# Exploring a minibinder's interface, swap by swap

Our target is a polymerase nucleotidyl transferase domain-containing protein from Cytophagales.

Target sequence: MDGKQIKELLKANKEHLFVTYPLASLALFGSYAEGTEIEDSDVDILVEFKQPVGFEFIDLSIELENLLQKPVDLVTRQAIKPKLMPYITRQLYYV

Starting minibinder: SEILLYNYRILYRLLDRLVKRLQNVLALAKGNGDKEATKDARDQVADDKRARARAGAMVRELEAQ

In silico complex, binder last:
Amino acid sequence: MDGKQIKELLKANKEHLFVTYPLASLALFGSYAEGTEIEDSDVDILVEFKQPVGFEFIDLSIELENLLQKPVDLVTRQAIKPKLMPYITRQLYYV
Amino acid sequence: SEILLYNYRILYRLLDRLVKRLQNVLALAKGNGDKEATKDARDQVADDKRARARAGAMVRELEAQ
């Protein structure tokens, strides 16, 4: 499954994900967003929640891995100091 | 419980990936001469390594039950 198929799956499930979790945004980044992925590449996803969450972060990670059938590297925007964001994300695909 | 063990294993994996990502960021910031990003990346690597260690310890304790 390539980056285009991943984007399509995320788009198709957007309503469910945003209703189930308090998401402000959900974006694909890294190799799958840039088209440089290899077979064993993790799917890099950047999420922003509308408020602080607990295990919802883990639950979302599990749901995304089940949806995509690939390992997911889920990163919250809050977990990254702002000056570091340009080093992490060069290309974002917002869902 | 089984649910707690499962959750902490996932947390450990996510933290491990974050540490590795931030170590790469640290190298890039150093190469660019970006002193503020270098300090921020170094501090965040240290913090997240500690969080990873705590998650790992919890996994080991729950496995021993």

Every structure and binding effect we discuss comes from computation, not from measurement.

## 1. D40Q

We begin in the binder's second helix, where the predicted affinity conferred by D40Q roughly equals that of the starting design. Glutamine keeps the aspartate's contacts with target K81 and L84 and adds K83, while binder N7 loses touch with target I58. The negative charge seems dispensable here. The starting design remains the parent, the best design so far.

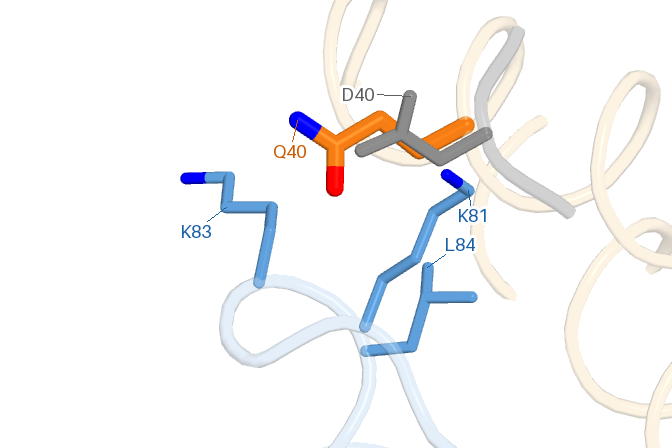
D40Q beside target K81, K83 and L84, with the old side chain gray, the new one orange and target residues blue. Each close-up shows one of several predicted models, with close polar atoms joined by dashes; a bond that most other predictions lack is treated as absent in the text.

## 2. Y6R

Y6R, in the first helix, appears to improve modelled binding. Tyrosine and arginine both rest against target I62, so the contacts alone don't explain the gain. Perhaps a positive charge suits the neighborhood of target D59. We carry R6 forward.

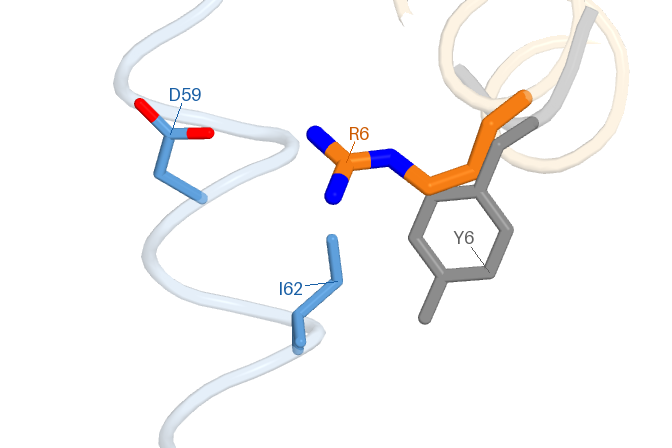
Y6R with target D59 and I62.

## 3. R6D

The R6D swap compromises predicted affinity. The short aspartate loses target I62 and finds no lasting partner. Both its limited reach and its negative charge near target D59 may count against it. Arginine stays.

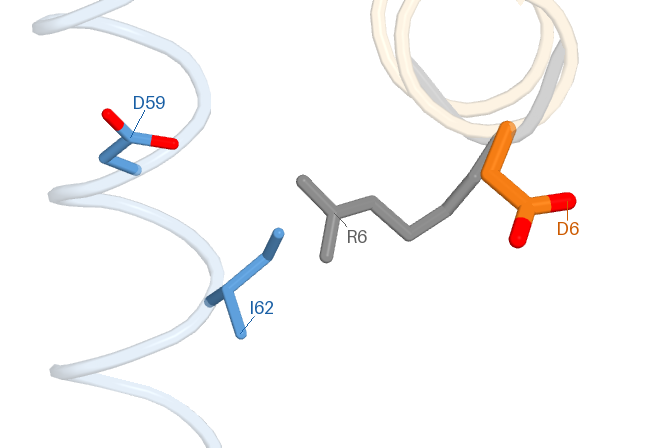
R6D with target D59 and I62.

## 4. L22H

In the L22H variant, computed recognition of the target is improved over the parent. This first-helix leucine only grazes target I80, L84 and I88, and histidine just as lightly brushes A79, I80 and L84. Elsewhere, binder D40 gains a salt bridge to target K81, while binder R13 loses one to target E65. The benefit may be indirect, but its cause is unclear. H22 joins the parent.

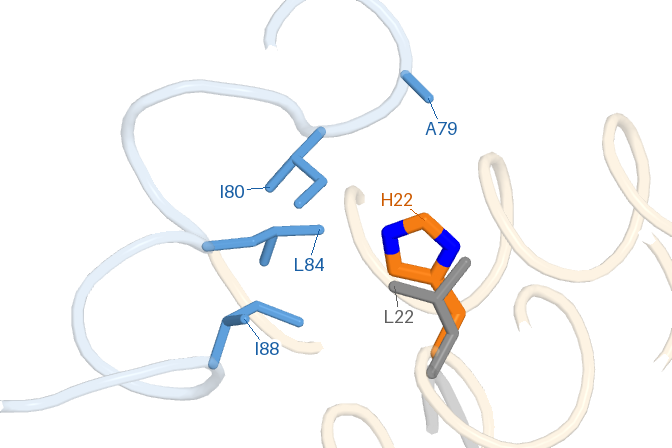
L22H with target A79, I80, L84 and I88.

## 5. N7Y

With N7Y, the interface is predicted to be about as good as the parent's. Tyrosine preserves this first-helix position's packing against target F55 and I58, and also touches and hydrogen-bonds to D59. Notice that an extra hydrogen bond need not pay, possibly because both partners must give up water to form it. We keep N7.

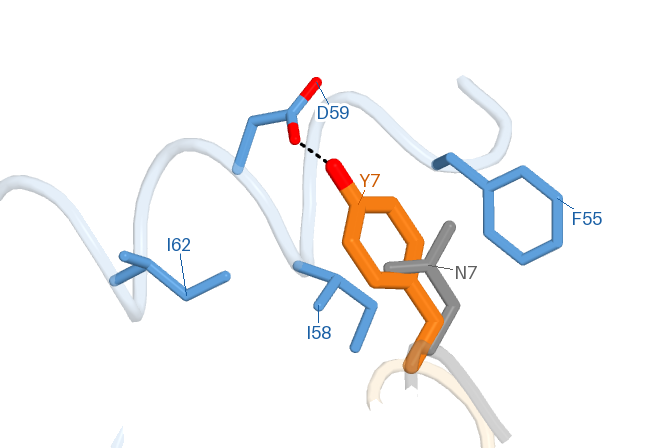
N7Y with target F55, I58, D59 and I62.

## 6. R17Y

If we make R17Y, affinity is expected to fall sharply. From the first helix, arginine forms a salt bridge with target D42, hydrogen-bonds to the backbone of V72 and lies against D73. The tyrosine variant cannot be placed reliably on the target, so we can only infer that a rigid ring fits this acidic patch poorly. The parent stands.

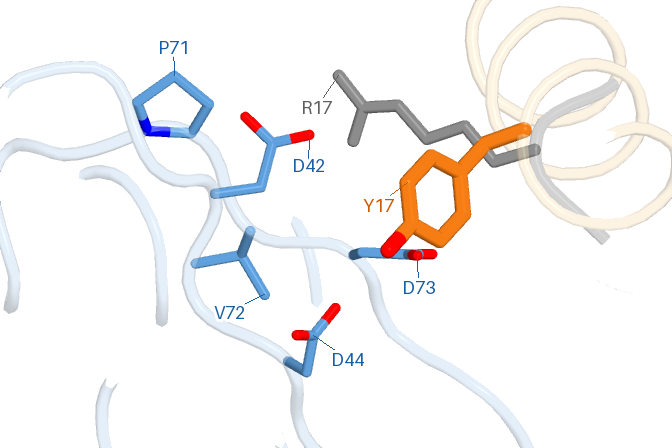
R17Y laid onto the parent's pose, with target D42, D44, P71, V72 and D73.

## 7. A29I

The predicted affinity conferred by A29I trails that of the parent. Near the end of the first helix, either residue touches target Y87. With isoleucine, however, binder D34 loses its hydrogen bond and packing with that ring, and binder V25 loses target L84. The branched side chain may be pushing its neighbors out of contact. We retain alanine.

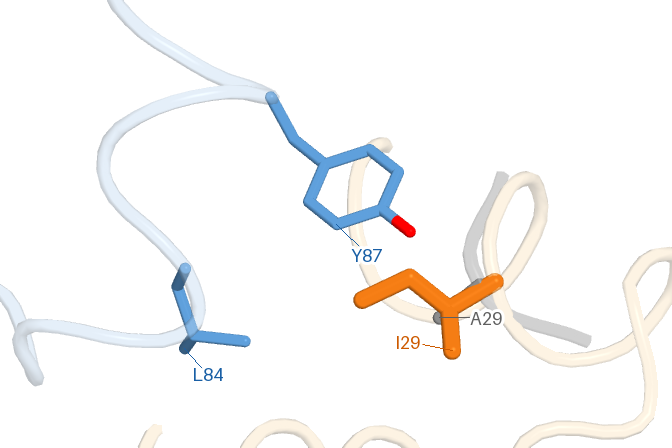
A29I with target L84 and Y87.

## 8. N32E

N32E appears to have little effect on modelled binding. At the tip of the first helix, both side chains merely skim target Y87, which may explain the tolerance. The salt bridge from binder R13 to target E65 returns without evident benefit, and we leave the swap behind.

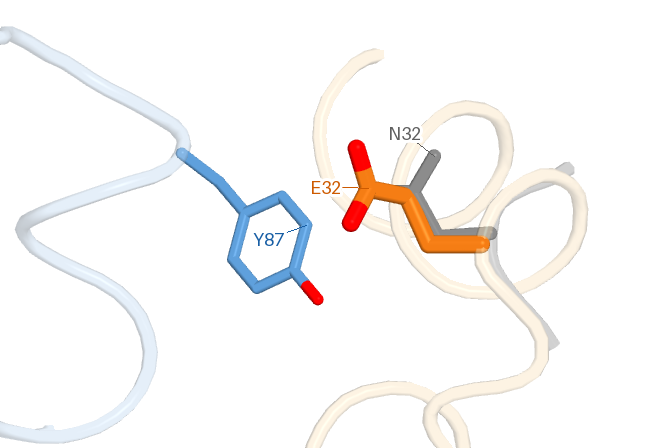
N32E with target Y87.

## 9. E36D

The E36D swap essentially spares predicted affinity. Shortening this second-helix side chain removes its salt bridge to target K83, although the two residues still touch. That suggests the bridge contributes little. E36 remains in the parent.

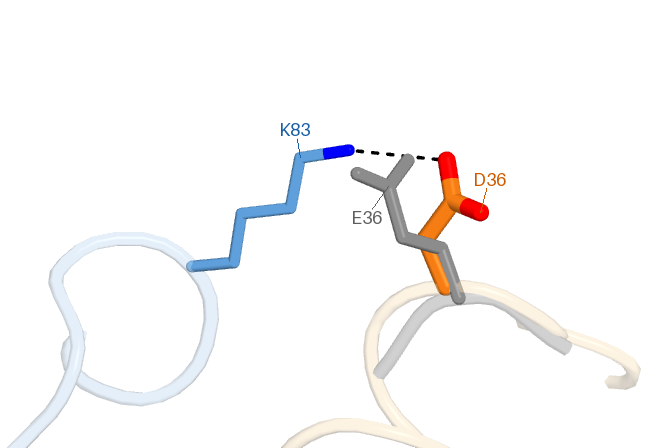
E36D with target K83.

## 10. A37S

In the A37S variant, computed recognition is about equal to the parent's. Serine sits against target Y87 just as alanine does, so this second-helix site seems to accept a small hydroxyl group without rewarding it. We stay with alanine.

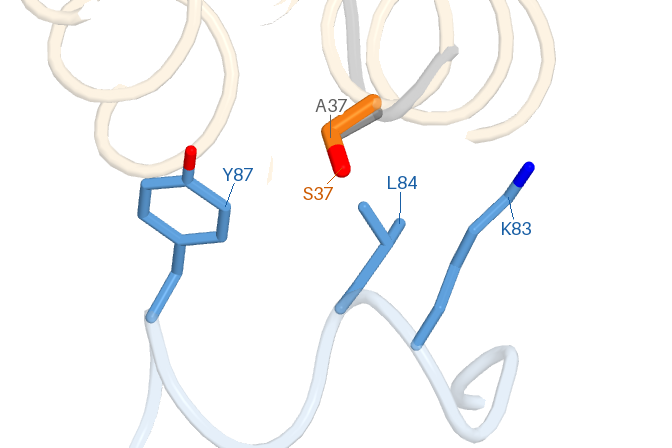
A37S with target K83, L84 and Y87.

## 11. D34Y

With D34Y, in the loop between the binder's helices, the modelled interface is likely worse than the parent's. Tyrosine still touches target Y87 but gives up the aspartate's hydrogen bond. Binder A29 also loses Y87, and binder V25 and A41 lose target L84. A new salt bridge from binder D43 to target K81 apparently cannot compensate. We keep D34.

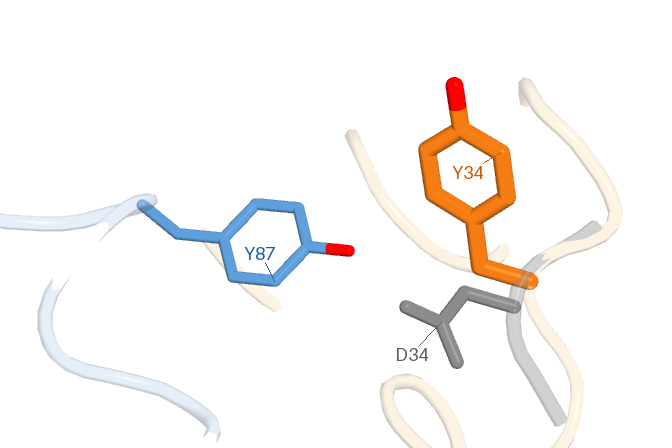
D34Y with target Y87.

## 12. L28V and A37F

If we combine L28V and A37F, affinity is expected to decrease greatly. In the first helix, valine loses the leucine's hold on target Y87. Phenylalanine reaches target K83 and L84 as well as Y87, but binder A29 and D34 both part from Y87, hydrogen bond included.

Binder H22 gains contact with target I88, and binder D40 bridges to target K83, yet these additions don't rescue the variant. Disruption around Y87 is a plausible cause, though we cannot divide the blame between the swaps. Neither goes forward.

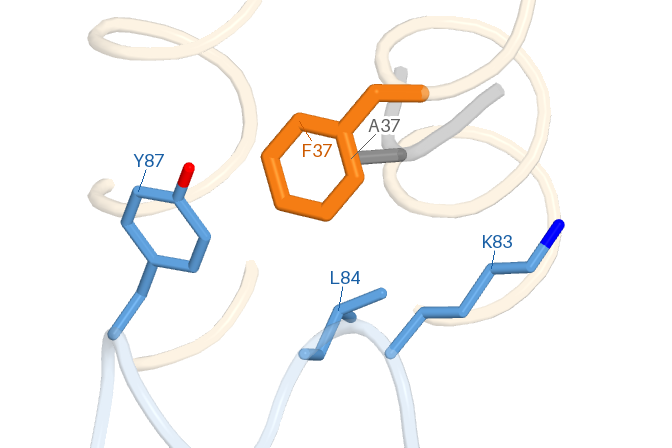
A37F with target K83, L84 and Y87.

## 13. A37I

The predicted affinity conferred by A37I about matches the parent's. Isoleucine adds target K83 and L84 to the alanine's contact with Y87. In exchange, binder V25 and A41 lose L84, and binder D34 stops packing against Y87, although its hydrogen bond survives. Gains and losses seem to cancel, and the parent is unchanged.

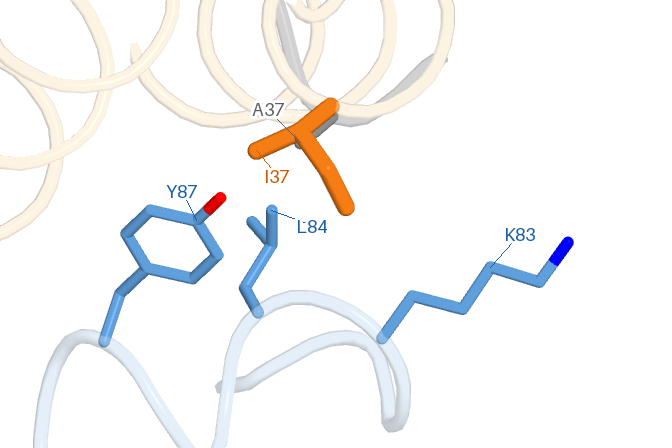
A37I with target K83, L84 and Y87.

## 14. R17N and Q44S

Together, R17N and Q44S appear to improve modelled binding. Asparagine keeps contact with target D73 but gives up the arginine's bonds to D42 and the V72 backbone. In the binder's second helix, serine loses the glutamine's hydrogen bond to the target K81 backbone, and packing with K81 and L84 fades to a light touch. Binder R13 regains its bridge to target E65, while binder D40 loses its bridge to K81.

These changes are mostly losses, so they don't explain the improvement, and neither swap can claim it alone. We carry both forward.

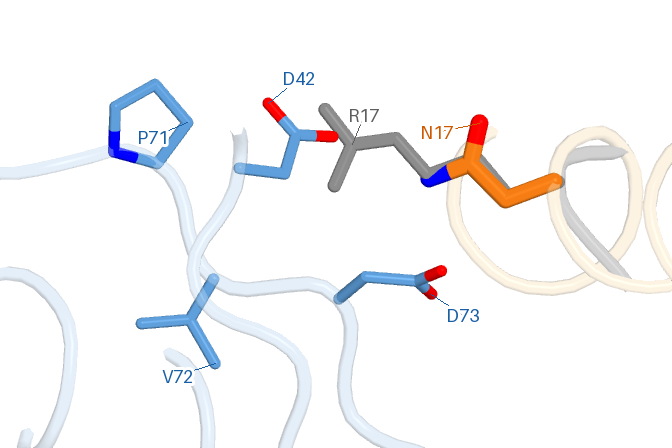
R17N with target D42, P71, V72 and D73.

## 15. A37W

The A37W swap severely compromises predicted affinity. Alanine fits against target Y87, whereas tryptophan leaves us without a trustworthy bound arrangement. Since earlier parents tolerate serine and isoleucine here, the large double ring probably exceeds the available room. Alanine stays.

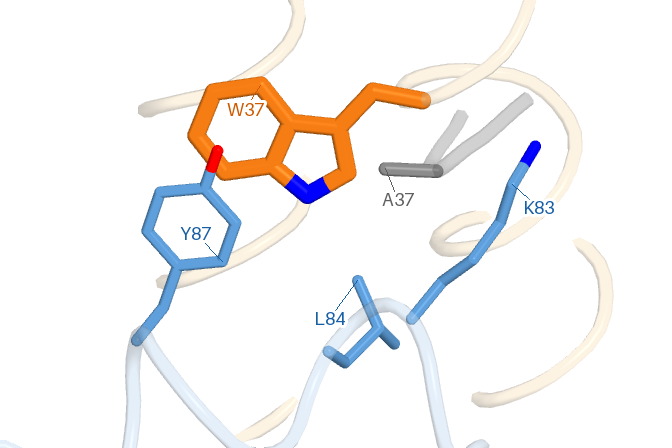
A37W with target K83, L84 and Y87.

## 16. D40L

In the D40L variant, computed recognition is roughly level with the parent's. Like glutamine earlier, leucine maintains contact with target K81 and L84 and adds K83. This position seems comfortable with acidic, neutral polar or hydrophobic chemistry. We keep D40.

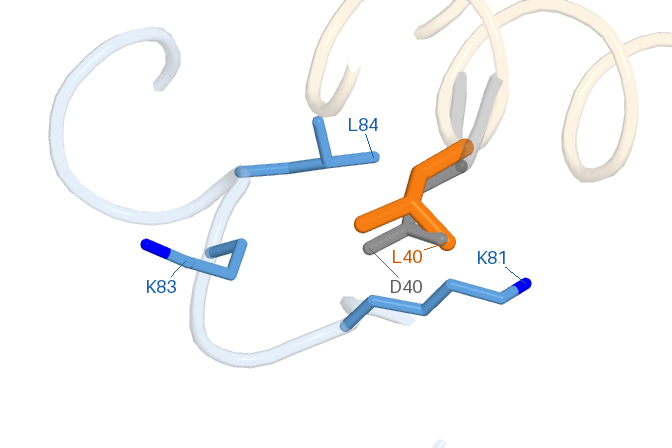
D40L with target K81, K83 and L84.

## 17. L28W and D43E

With L28W and D43E, the predicted interface is likely on a par with the parent's. Tryptophan leans on target Y87 as leucine does. In the second helix, the longer glutamate turns a glancing contact with target K81 into a salt bridge. The swaps may each be neutral or may offset one another, and we adopt neither.

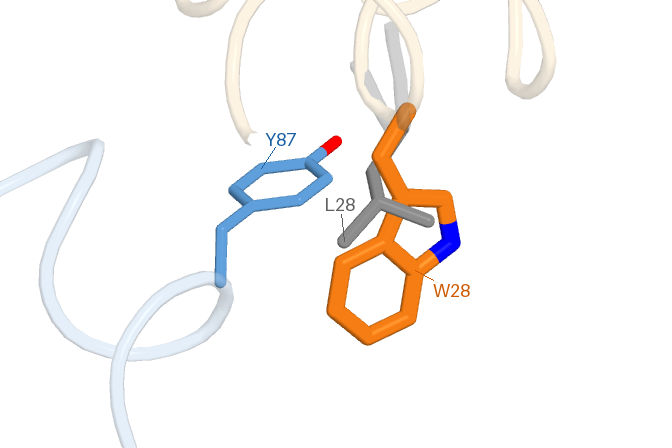
L28W with target Y87.

## What this target wants from a binder

The best design carries Y6R, R17N, L22H and Q44S, and it is predicted to bind far better than the start.

Final sequence: SEILLRNYRILYRLLDNLVKRHQNVLALAKGNGDKEATKDARDSVADDKRARARAGAMVRELEAQ

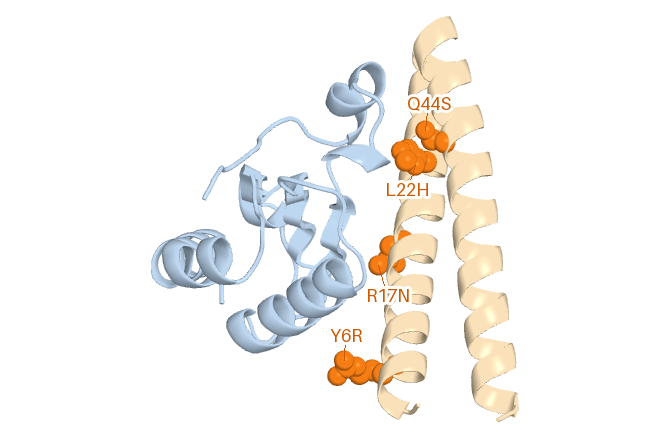
The final complex, with the target pale blue, the binder pale orange and side chains that differ from the start as orange spheres.

So what do we take home? The predictions favor a first helix that covers two hydrophobic regions. Binder L4, N7, Y8, I10, L11 and L14 cover target F55, F57, I58 and I62. Binder V25, L28 and A29, helped by A37 and A41 from the second helix, gather around target L84, Y87 and I88. Between them, binder R21 pairs with target D44 and D73 and rests on F29 and I88. That looks like a job for a long, positive side chain, although no variant tests it.

Around target Y87, the predictions favor a close fit: alanine at binder position 29, a hydrophobic side chain long enough to reach from 28, a small or medium one at 37, and a hydrogen-bonding aspartate at 34. Each variant seen to lose that hydrogen bond fares worse.

Elsewhere on the binder, they favor arginine over tyrosine or aspartate at 6, and histidine over leucine at 22, although neither is a firm contact in the final model. Asparagine at 17 and serine at 44 are favored as a pair. Positions 7, 32, 36 and 40 tolerate the swaps we have seen.

Finally, the predictions argue against aspartate at binder position 6, tyrosine at 17 or 34, isoleucine at 29, and tryptophan, perhaps also phenylalanine, at 37. They give us more reason to protect the fit around target Y87 than to chase extra hydrogen bonds or salt bridges.